Side-chain swaps in an antibody Fv against EC85

The target is the EC85 protein of the Colletotrichum destructivum species complex: MKISFPAALALAASVSAQELLSCKIQSQGNKVFVTDPALCSAARGRQVAGQGCVGNGLQRSDYAQACGERGDSSGNKGEVIPAGTC

The starting Fv, with heavy chain (HC) and light chain (LC) each numbered sequentially: VH: QVQLVQSGAEVKKPGSSVKVSCKASGGTFSDFAISWVRQAPGQGLEWMGGIILIFGAVNYAQKFQGRVTITADESTSTAYMELSSLRSEDTAVYYCARIVLRKSGNIIILGEELNIWGQGTTVTVSS VL: QSALTQPASVSASPGQSITISCTGTSSDVRGLDGVSWYQQHPGKAPKLLIFDVSKRLSGVSHRFSGSKSGNTASLTISGLQAEDEADYYCASFLTLTKMVFGTGTKVTVL

A model of the two together, with the target as the first chain:
């Protein structure tokens, strides 16, 4: 019985183009960012420098929803900002 | 009161590497984010990357990804930027600059942008 | 890497007002709500003037003011003086760890 490894090559190719997302809270011109790991957990993404590394549009949408539910004490909500690749 | 003092000017050959240091005095080093910014002669400011010291977190501009390494040593309050595979277009003044971060739970607040700058380090790449 | 777009140069006579624009794209610089402005004289490190769109750093002249509308931020220098002749840059943190500078504007006092 012979074991083939075609799946290992496909898995390596699937991680090359991930998107890094940041969650910013709109406030009085100050720069305020949400670094809560729960945003990444909700998106099933990887936490990178307080930001979420995601691999597809569904994960991006889930991160955006979690970010949008985050607010500060003044009622400002989170907004997803693209931060490049990871 | 806070100062950033950079290492001295360097002359390098193409293909070599340079490592510029940025020593902070005053304040609590771990409360800093340090950005590295360069300026070629007659050109604009170009962000290279930065480090957020409380996380040990580093990010690089896409242009420099794979050639730049940013590190820090908390025991000496010093950040470093190393640029490898130098070319003539890497001839520039290299600045480090500081942001004070305030952490409140899972929220990071940037109060002032790059308000303290090092004096700059001239790196000349010539054959 | 995307940059914030500024006019290459602006000039005016002493006492006049000038405005420097700083325009981002919606894909790279969403929420230019934390724009900062830097002044740089030849041979010197940049100096922070304005942060969070319109807040002056302590000690900066009230002749400098900042504003924003949509994806465009503006620096206005009123009562132009010879010492204002310098290069001016806008900048923003797009994310916690990613920053972008504008292309720079040379201000000439005639």
């Amino acid at each position: 019985m012979k074991i083939s490894f075609p799946a290992a090559l496909a898995l390596a190719a699937s991680v090359s183009a991930q998107e890094l997302l940041s969650c910013k809270i709109q406030s009085q011109g100050n720069k305020v960012f949400v670094t809560d790991p729960a945003l990444c957990s909700a998106a099933r993404g990887r936490q990178v420098a307080g930001q979420g590394c995601v691999g597809n549009g569904l994960q991006r949408s889930d991160y955006a929803q979690a970010c949008g539910e985050r607010g500060d004490s003044s009622g400002n909500k989170g907004e997803v900002i693209p931060a490049g690749t990871c | 009161q806070v100062q950033l003092v950079q290492s001295g000017a360097e002359v390098k050959k193409p293909g070599s590497s340079v490592k510029v240091s940025c020593k902070a005095s005053g304040g609590t080093f771990s409360d800093f984010a340090i950005s590295w910014v360069r300026q070629a002669p007659g050109q604009g400011l170009e962000w290279m990357g930065g480090i957020i010291l409380i996380f040990g977190a580093v990010n690089y501009a896409q242009k420099f990804q794979g050639r730049v390494t940013i590190t820090a040593d908390e025991s000496t309050s010093t950040a470093y930027m190393e640029l490898s595979s130098l070319r003539s277009e890497d001839t520039a003044v290299y600045y480090c600059a500081r942001i004070v971060l305030r952490k409140s739970g899972n929220i990071i607040i940037l109060g002032e942008e790059l308000n303290i700058w090092g004096q700059g380090t001239t790196v000349t790449v010539s054959s | 890497q995307s940059a914030l777009t500024q006019p290459a140069s602006v000039s005016a006579s002493p006492g006049q007002s000038i405005t420097i624009s700083c325009t981002g794209t919606s894909s790279d610089v969403r929420g230019l709500d934390g724009v900062s402005w830097y002044q740089q004289h030849p041979g010197k490190a940049p100096k922070l003037l304005i942060f969070d769109v319109s807040k002056r750093l302590s000690g900066v002249s009230h002749r400098f003011s900042g504003s924003k509308s949509g994806n465009t931020a503006s620096l206005t220098i009123s009562g132009l003086q010879a010492e204002d002749e310098a290069d001016y840059y806008c900048a923003s943190f797009l994310t916690l760890t990613k920053m972008v500078f504008g292309t720079g504007t040379k201000v000439t006092v005639l």

None of these antibodies has been made or assayed, so every structure and binding effect is a prediction.

1. Q: What does HC Ile108Thr, in CDR-H3, do?

A: It is predicted to weaken binding. HC Ile108 forms a backbone hydrogen bond with target Phe33 and rests against target Thr35, whereas the variant cannot be placed reliably on the target. Threonine is similarly branched but smaller and polar, which suggests that nonpolar bulk matters here. The starting design remains the parent sequence.

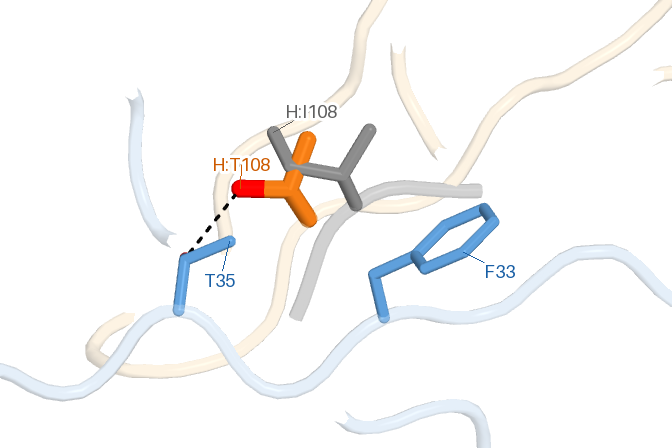
HC Ile108Thr beside target Phe33 and Thr35, with the old side chain gray, the new one orange and target residues blue. Each close-up shows one of several predicted models, with close polar atoms joined by dashes; the text counts only contacts that most of the models share.

2. Q: How does LC Phe93His, in CDR-L3, compare?

A: Predicted binding is about the same. LC Phe93 only grazes target Lys31, and histidine sits more closely against it to no evident benefit. Either flat ring seems acceptable, and the swap is not kept.

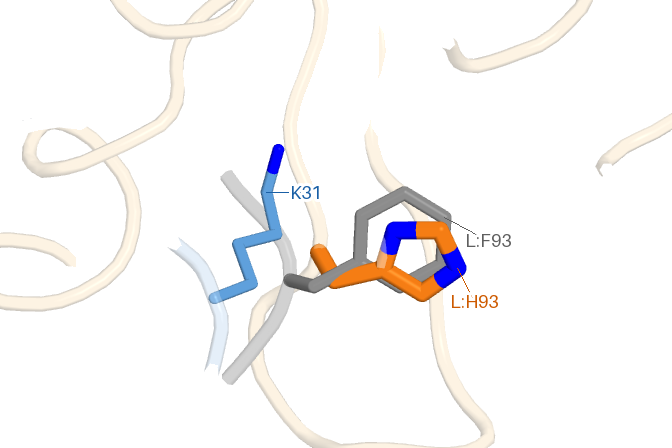
LC Phe93His next to target Lys31.

3. Q: What follows from HC Ile107Arg, in CDR-H3?

A: A large predicted gain. Isoleucine merely brushes target Val32, Phe33, Thr35 and Arg70. Arginine lies against target Val32 and hydrogen-bonds to the backbone of target Gly71, probably because it combines a long hydrocarbon stem with a tip rich in donors. Although HC Glu113 stops packing against target Lys31, this becomes the parent sequence.

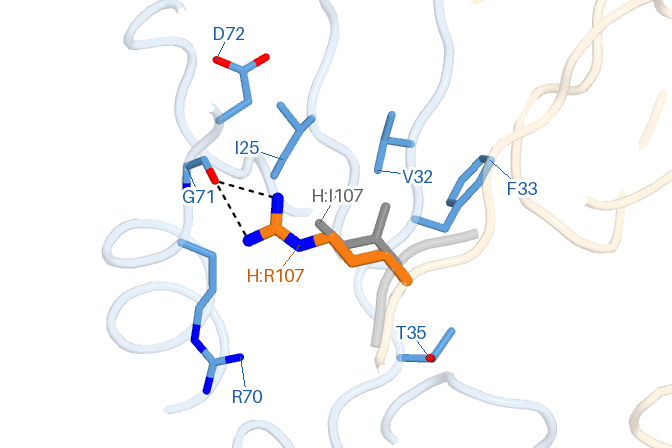
HC Ile107Arg among target residues including Val32, Arg70 and Gly71.

4. Q: What happens with HC Gly111Asn in CDR-H3 and LC Lys98Arg in CDR-L3?

A: The modelled interaction gets stronger. HC Asn111 lightly touches target Asn30, where glycine had no lasting contact, and LC position 98 has none before or after. The salt bridge to target Lys31 passes from HC Glu113 to HC Glu112. A small loop adjustment may be responsible, but neither swap can be credited alone. Both join the parent sequence.

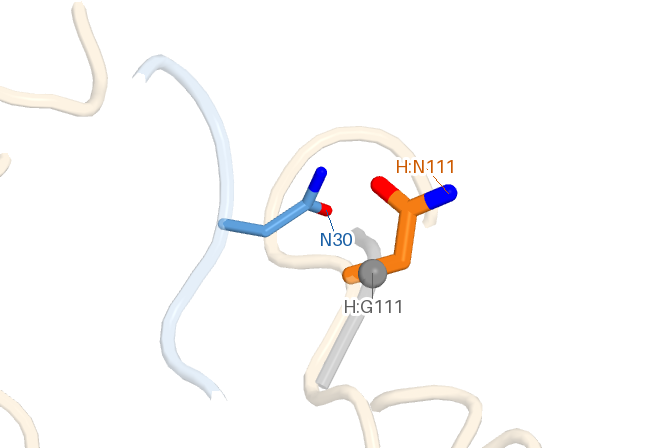
HC Gly111Asn near target Asn30.

5. Q: What is the effect of HC Arg107Lys?

A: This variant is predicted to bind worse. Lysine keeps the positive charge and the packing on target Val32, and a backbone hydrogen bond to target Thr35 appears, but the bond to target Gly71 is gone. Arginine's reach and broad guanidinium group seem to matter more than charge alone, so it stays.

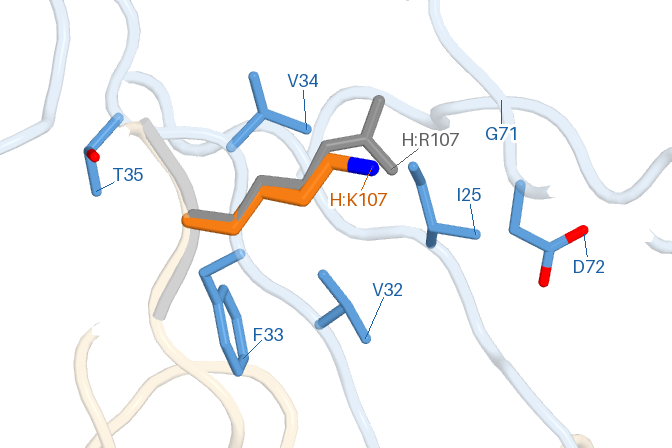
HC Arg107Lys with target Val32, Thr35 and Gly71.

6. Q: How does HC Asn106His/Leu110Ser, in CDR-H3, fare with LC Asp52Thr, in CDR-L2?

A: The step gives a predicted loss. HC His106 keeps the bonds to target Thr35 but lacks asparagine's hydrogen bonds to target Asp36. HC Ser110 retains the backbone bond to target Lys31 without leucine's packing on target Phe33. LC Thr52 gives up aspartate's hydrogen bonds to target Gln26 and Gly29. HC Glu112 gains packing on target Lys31, while LC Gly34 and Phe93 lose hold of it. Any of the swaps could contribute, and all are dropped.

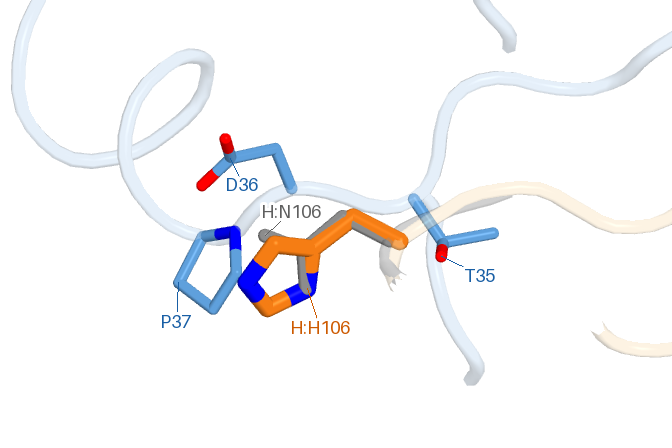
HC Asn106His beside target Thr35, Asp36 and Pro37.

7. Q: What about HC Ala57Lys in CDR-H2, with LC Asp33Asn/Phe93Leu in CDR-L1 and CDR-L3?

A: The modelled interaction gets weaker, and the antibody shifts on the target. HC Lys57 presses on target Ala49, which alanine only skims. LC Asn33 removes a like charge near target Glu79 and hydrogen-bonds to target Lys31, with which LC Asp52 now forms a salt bridge. However, LC Leu93 and Gly34 lose their contacts with that lysine, and HC Asn106 and Ile109 lose contacts with target Asp36 and Asn30. The shift may cost more than the new contacts return. The parent sequence stands.

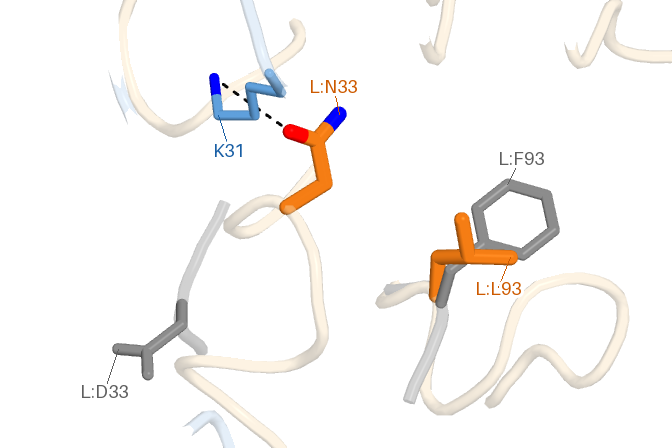
LC Asp33Asn/Phe93Leu around target Lys31, with the old binder laid onto the new pose.

8. Q: What does HC Ile108Leu do?

A: Predicted binding is essentially unchanged. Leucine preserves the backbone bond to target Phe33 and adds packing on target Thr35, which isoleucine lacks in the current parent sequence. Together with step 1, this suggests that nonpolar character counts for more than exact branching. Isoleucine stays.

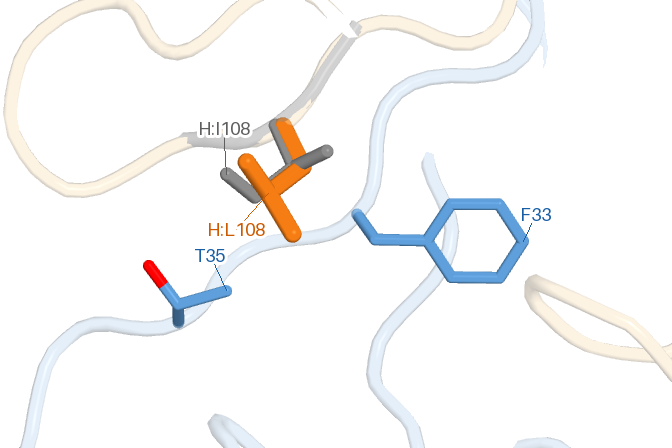
HC Ile108Leu beside target Phe33 and Thr35.

9. Q: What comes of HC Leu110Pro?

A: A large predicted loss, with no dependable bound arrangement. Leucine packs on target Phe33 and pairs its backbone with target Lys31. Proline has no amide hydrogen and restricts the backbone, so it plausibly disrupts pairing with this target strand. It is discarded.

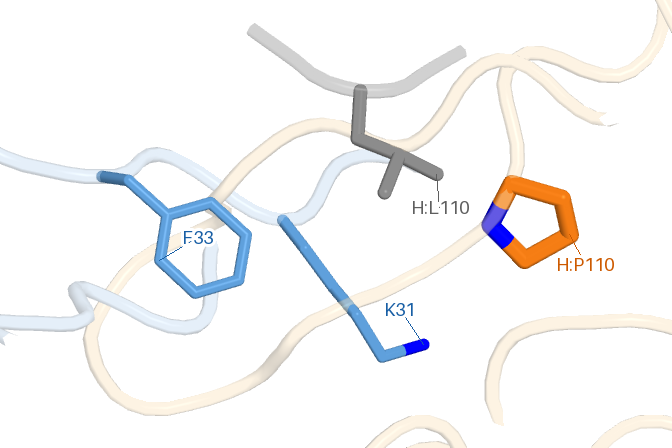
HC Leu110Pro near target Lys31 and Phe33, with the variant laid onto the earlier design's pose.

10. Q: How does HC Ile108Arg behave with LC Arg30Tyr/Ser92Thr, in CDR-L1 and CDR-L3?

A: It is predicted to bind far worse. In the parent sequence, HC Ile108 bonds to the backbone of target Phe33, LC Arg30 leans on target Ile81 and LC Ser92 grazes target Lys31. The variant's placement is too uncertain to assign contacts. A charge at HC position 108 is a reasonable suspect given step 1, but the LC swaps may share the blame. None is kept.

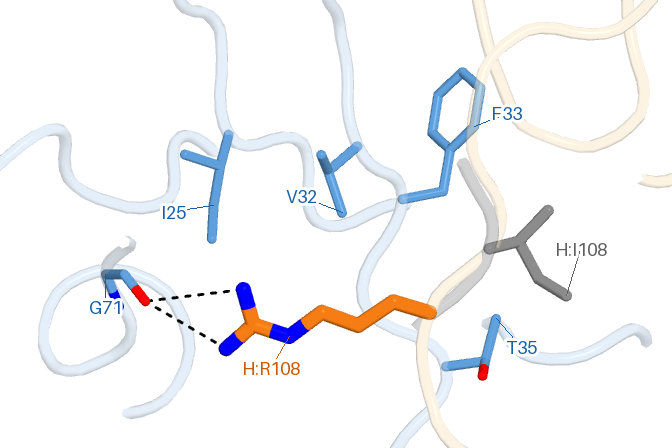
HC Ile108Arg with target residues including Val32, Phe33 and Thr35.

11. Q: What results from HC Asn59Thr/Arg107Asn with LC Asp52Thr?

A: The combination is predicted to weaken binding. HC position 59, in CDR-H2, just reaches target Ala83 either way. HC Asn107 still meets target Val32 but makes no bond to target Gly71. LC Thr52 trades aspartate's hydrogen bonds for faint contact along target Gln26 to Gly29. Both losses echo earlier steps, though their shares cannot be separated. The parent sequence is retained.

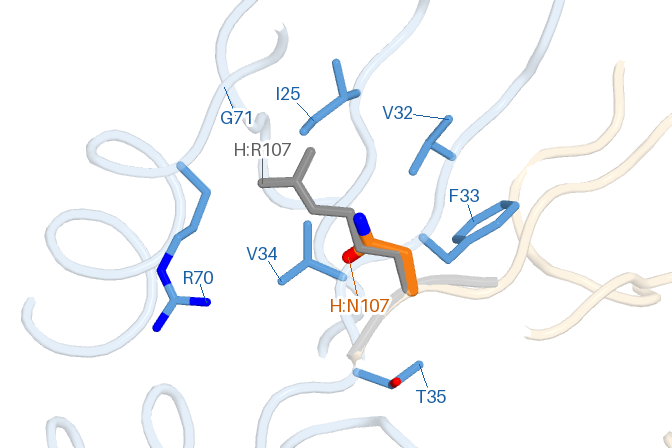
HC Arg107Asn with target Val32, Arg70 and Gly71.

12. Q: What does LC Gly31Leu/Lys55Leu/Leu96Thr, one swap in each LC CDR, do?

A: The variant is predicted to bind better. LC position 31 has no stable contact either way. LC Leu55 only skims target Gly29, where lysine lay against target Gln28 and Gly29, and LC Thr96 packs on target Phe33 as leucine did. The new contacts come from LC Leu94, whose backbone bonds to target Ser22 and which packs on target Ile81 and Ala83, while LC Thr95 leaves that alanine. The benefit may thus be an indirect reseating of CDR-L3. All three swaps enter the parent sequence.

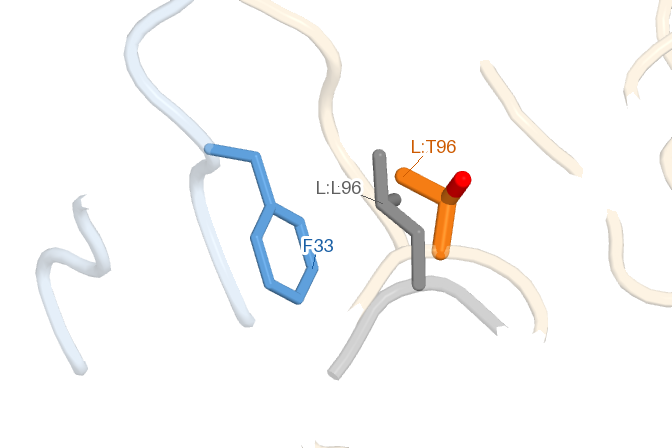
LC Leu96Thr against target Phe33.

13. Q: How does LC Phe93Tyr compare?

A: There is no clear predicted change. Both rings lie against target Lys31. LC Arg30 gains a bond to the backbone of target Val80 and LC Thr95 moves from target Gln51 to Ala83, but LC Leu94 loses target Ser22 and Ala83. These exchanges may cancel, and phenylalanine stays.

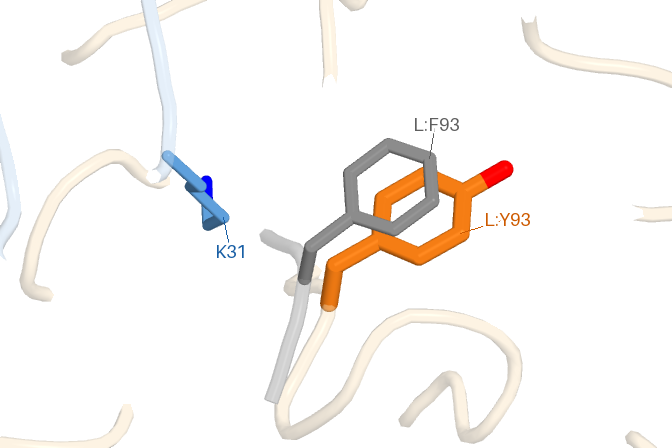
LC Phe93Tyr next to target Lys31.

14. Q: What happens with HC Arg107Val/Asn111Arg and LC Phe93His?

A: The modelled interaction weakens. HC Val107 keeps contact with target Val32 but cannot supply arginine's bond to target Gly71. HC Arg111 bonds to the backbone of target Gly29, in place of a light touch on target Asn30, and LC His93 still packs on target Lys31. CDR-H3 gains other contacts, yet the HC Glu112 salt bridge and the LC Leu94 bond to target Ser22 disappear. Since LC Phe93His was neutral in step 2, the HC swaps are the likelier cause. All are dropped.

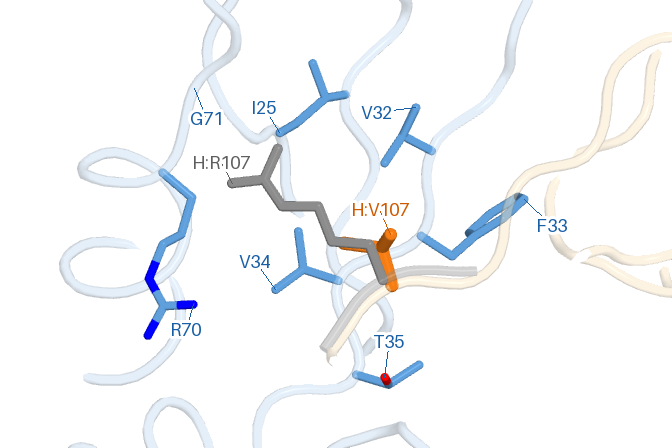
HC Arg107Val with target Val32, Arg70 and Gly71.

15. Q: What is the effect of HC Ile109Leu, in CDR-H3, with LC Asp33Tyr/Leu55Phe?

A: Predicted binding is much weaker. HC Leu109 packs on target Asn30 like isoleucine, and LC Phe55 adds contact with target Gln28 and Gly29. LC Tyr33 rests on target Glu79, without the backbone bond to target Lys24 seen with aspartate. Target Lys31 loses contact with LC Phe93 and gains it with HC Leu110. These modest changes do not explain so large a loss, and the swaps are not kept.

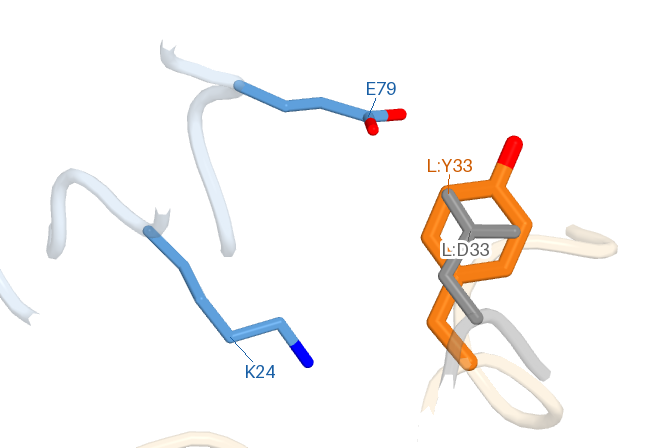
LC Asp33Tyr near target Lys24 and Glu79.

The best design comes from step 12 and is predicted to bind far better than the start, with a confidently modelled interface. It carries HC Ile107Arg/Gly111Asn and LC Gly31Leu/Lys55Leu/Leu96Thr/Lys98Arg, and LC Arg98 now bonds to the backbone of target Ala83.

Its sequence: VH: QVQLVQSGAEVKKPGSSVKVSCKASGGTFSDFAISWVRQAPGQGLEWMGGIILIFGAVNYAQKFQGRVTITADESTSTAYMELSSLRSEDTAVYYCARIVLRKSGNRIILNEELNIWGQGTTVTVSS VL: QSALTQPASVSASPGQSITISCTGTSSDVRLLDGVSWYQQHPGKAPKLLIFDVSLRLSGVSHRFSGSKSGNTASLTISGLQAEDEADYYCASFLTTTRMVFGTGTKVTVL

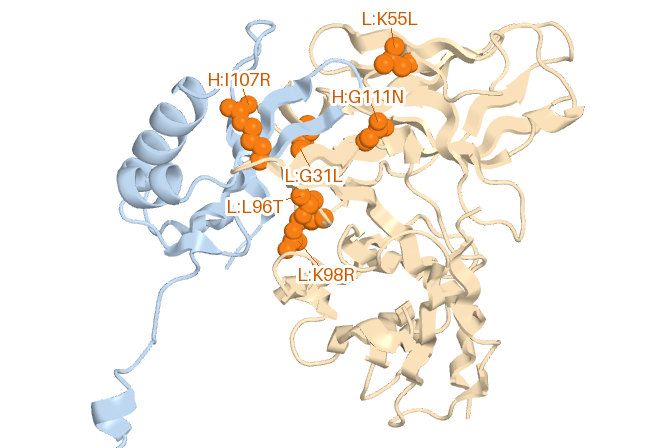
The final complex, with the target pale blue, the binder pale orange and side chains that differ from the start as orange spheres.

The predictions favor a CDR-H3 that pairs its backbone with target Lys31, Phe33 and Thr35 through HC positions 110, 108 and 106. The clearest preference is arginine at HC 107, spanning target Val32 and the Gly71 backbone. HC 108 suits isoleucine or leucine, and LC 93 accepts phenylalanine, tyrosine or histidine beside target Lys31. Less certainly, the models favor HC Asn106 by target Asp36, HC Leu110 on target Phe33, HC Glu112 opposite target Lys31, LC Asp52 bonding to target Gln26 and Gly29, and LC Leu94 on target Ile81 and Ala83. They disfavor proline at HC 110, threonine and possibly arginine at HC 108, and even lysine in place of HC Arg107. Both combinations that replace LC Asp33 also bring predicted losses, so that position calls for caution.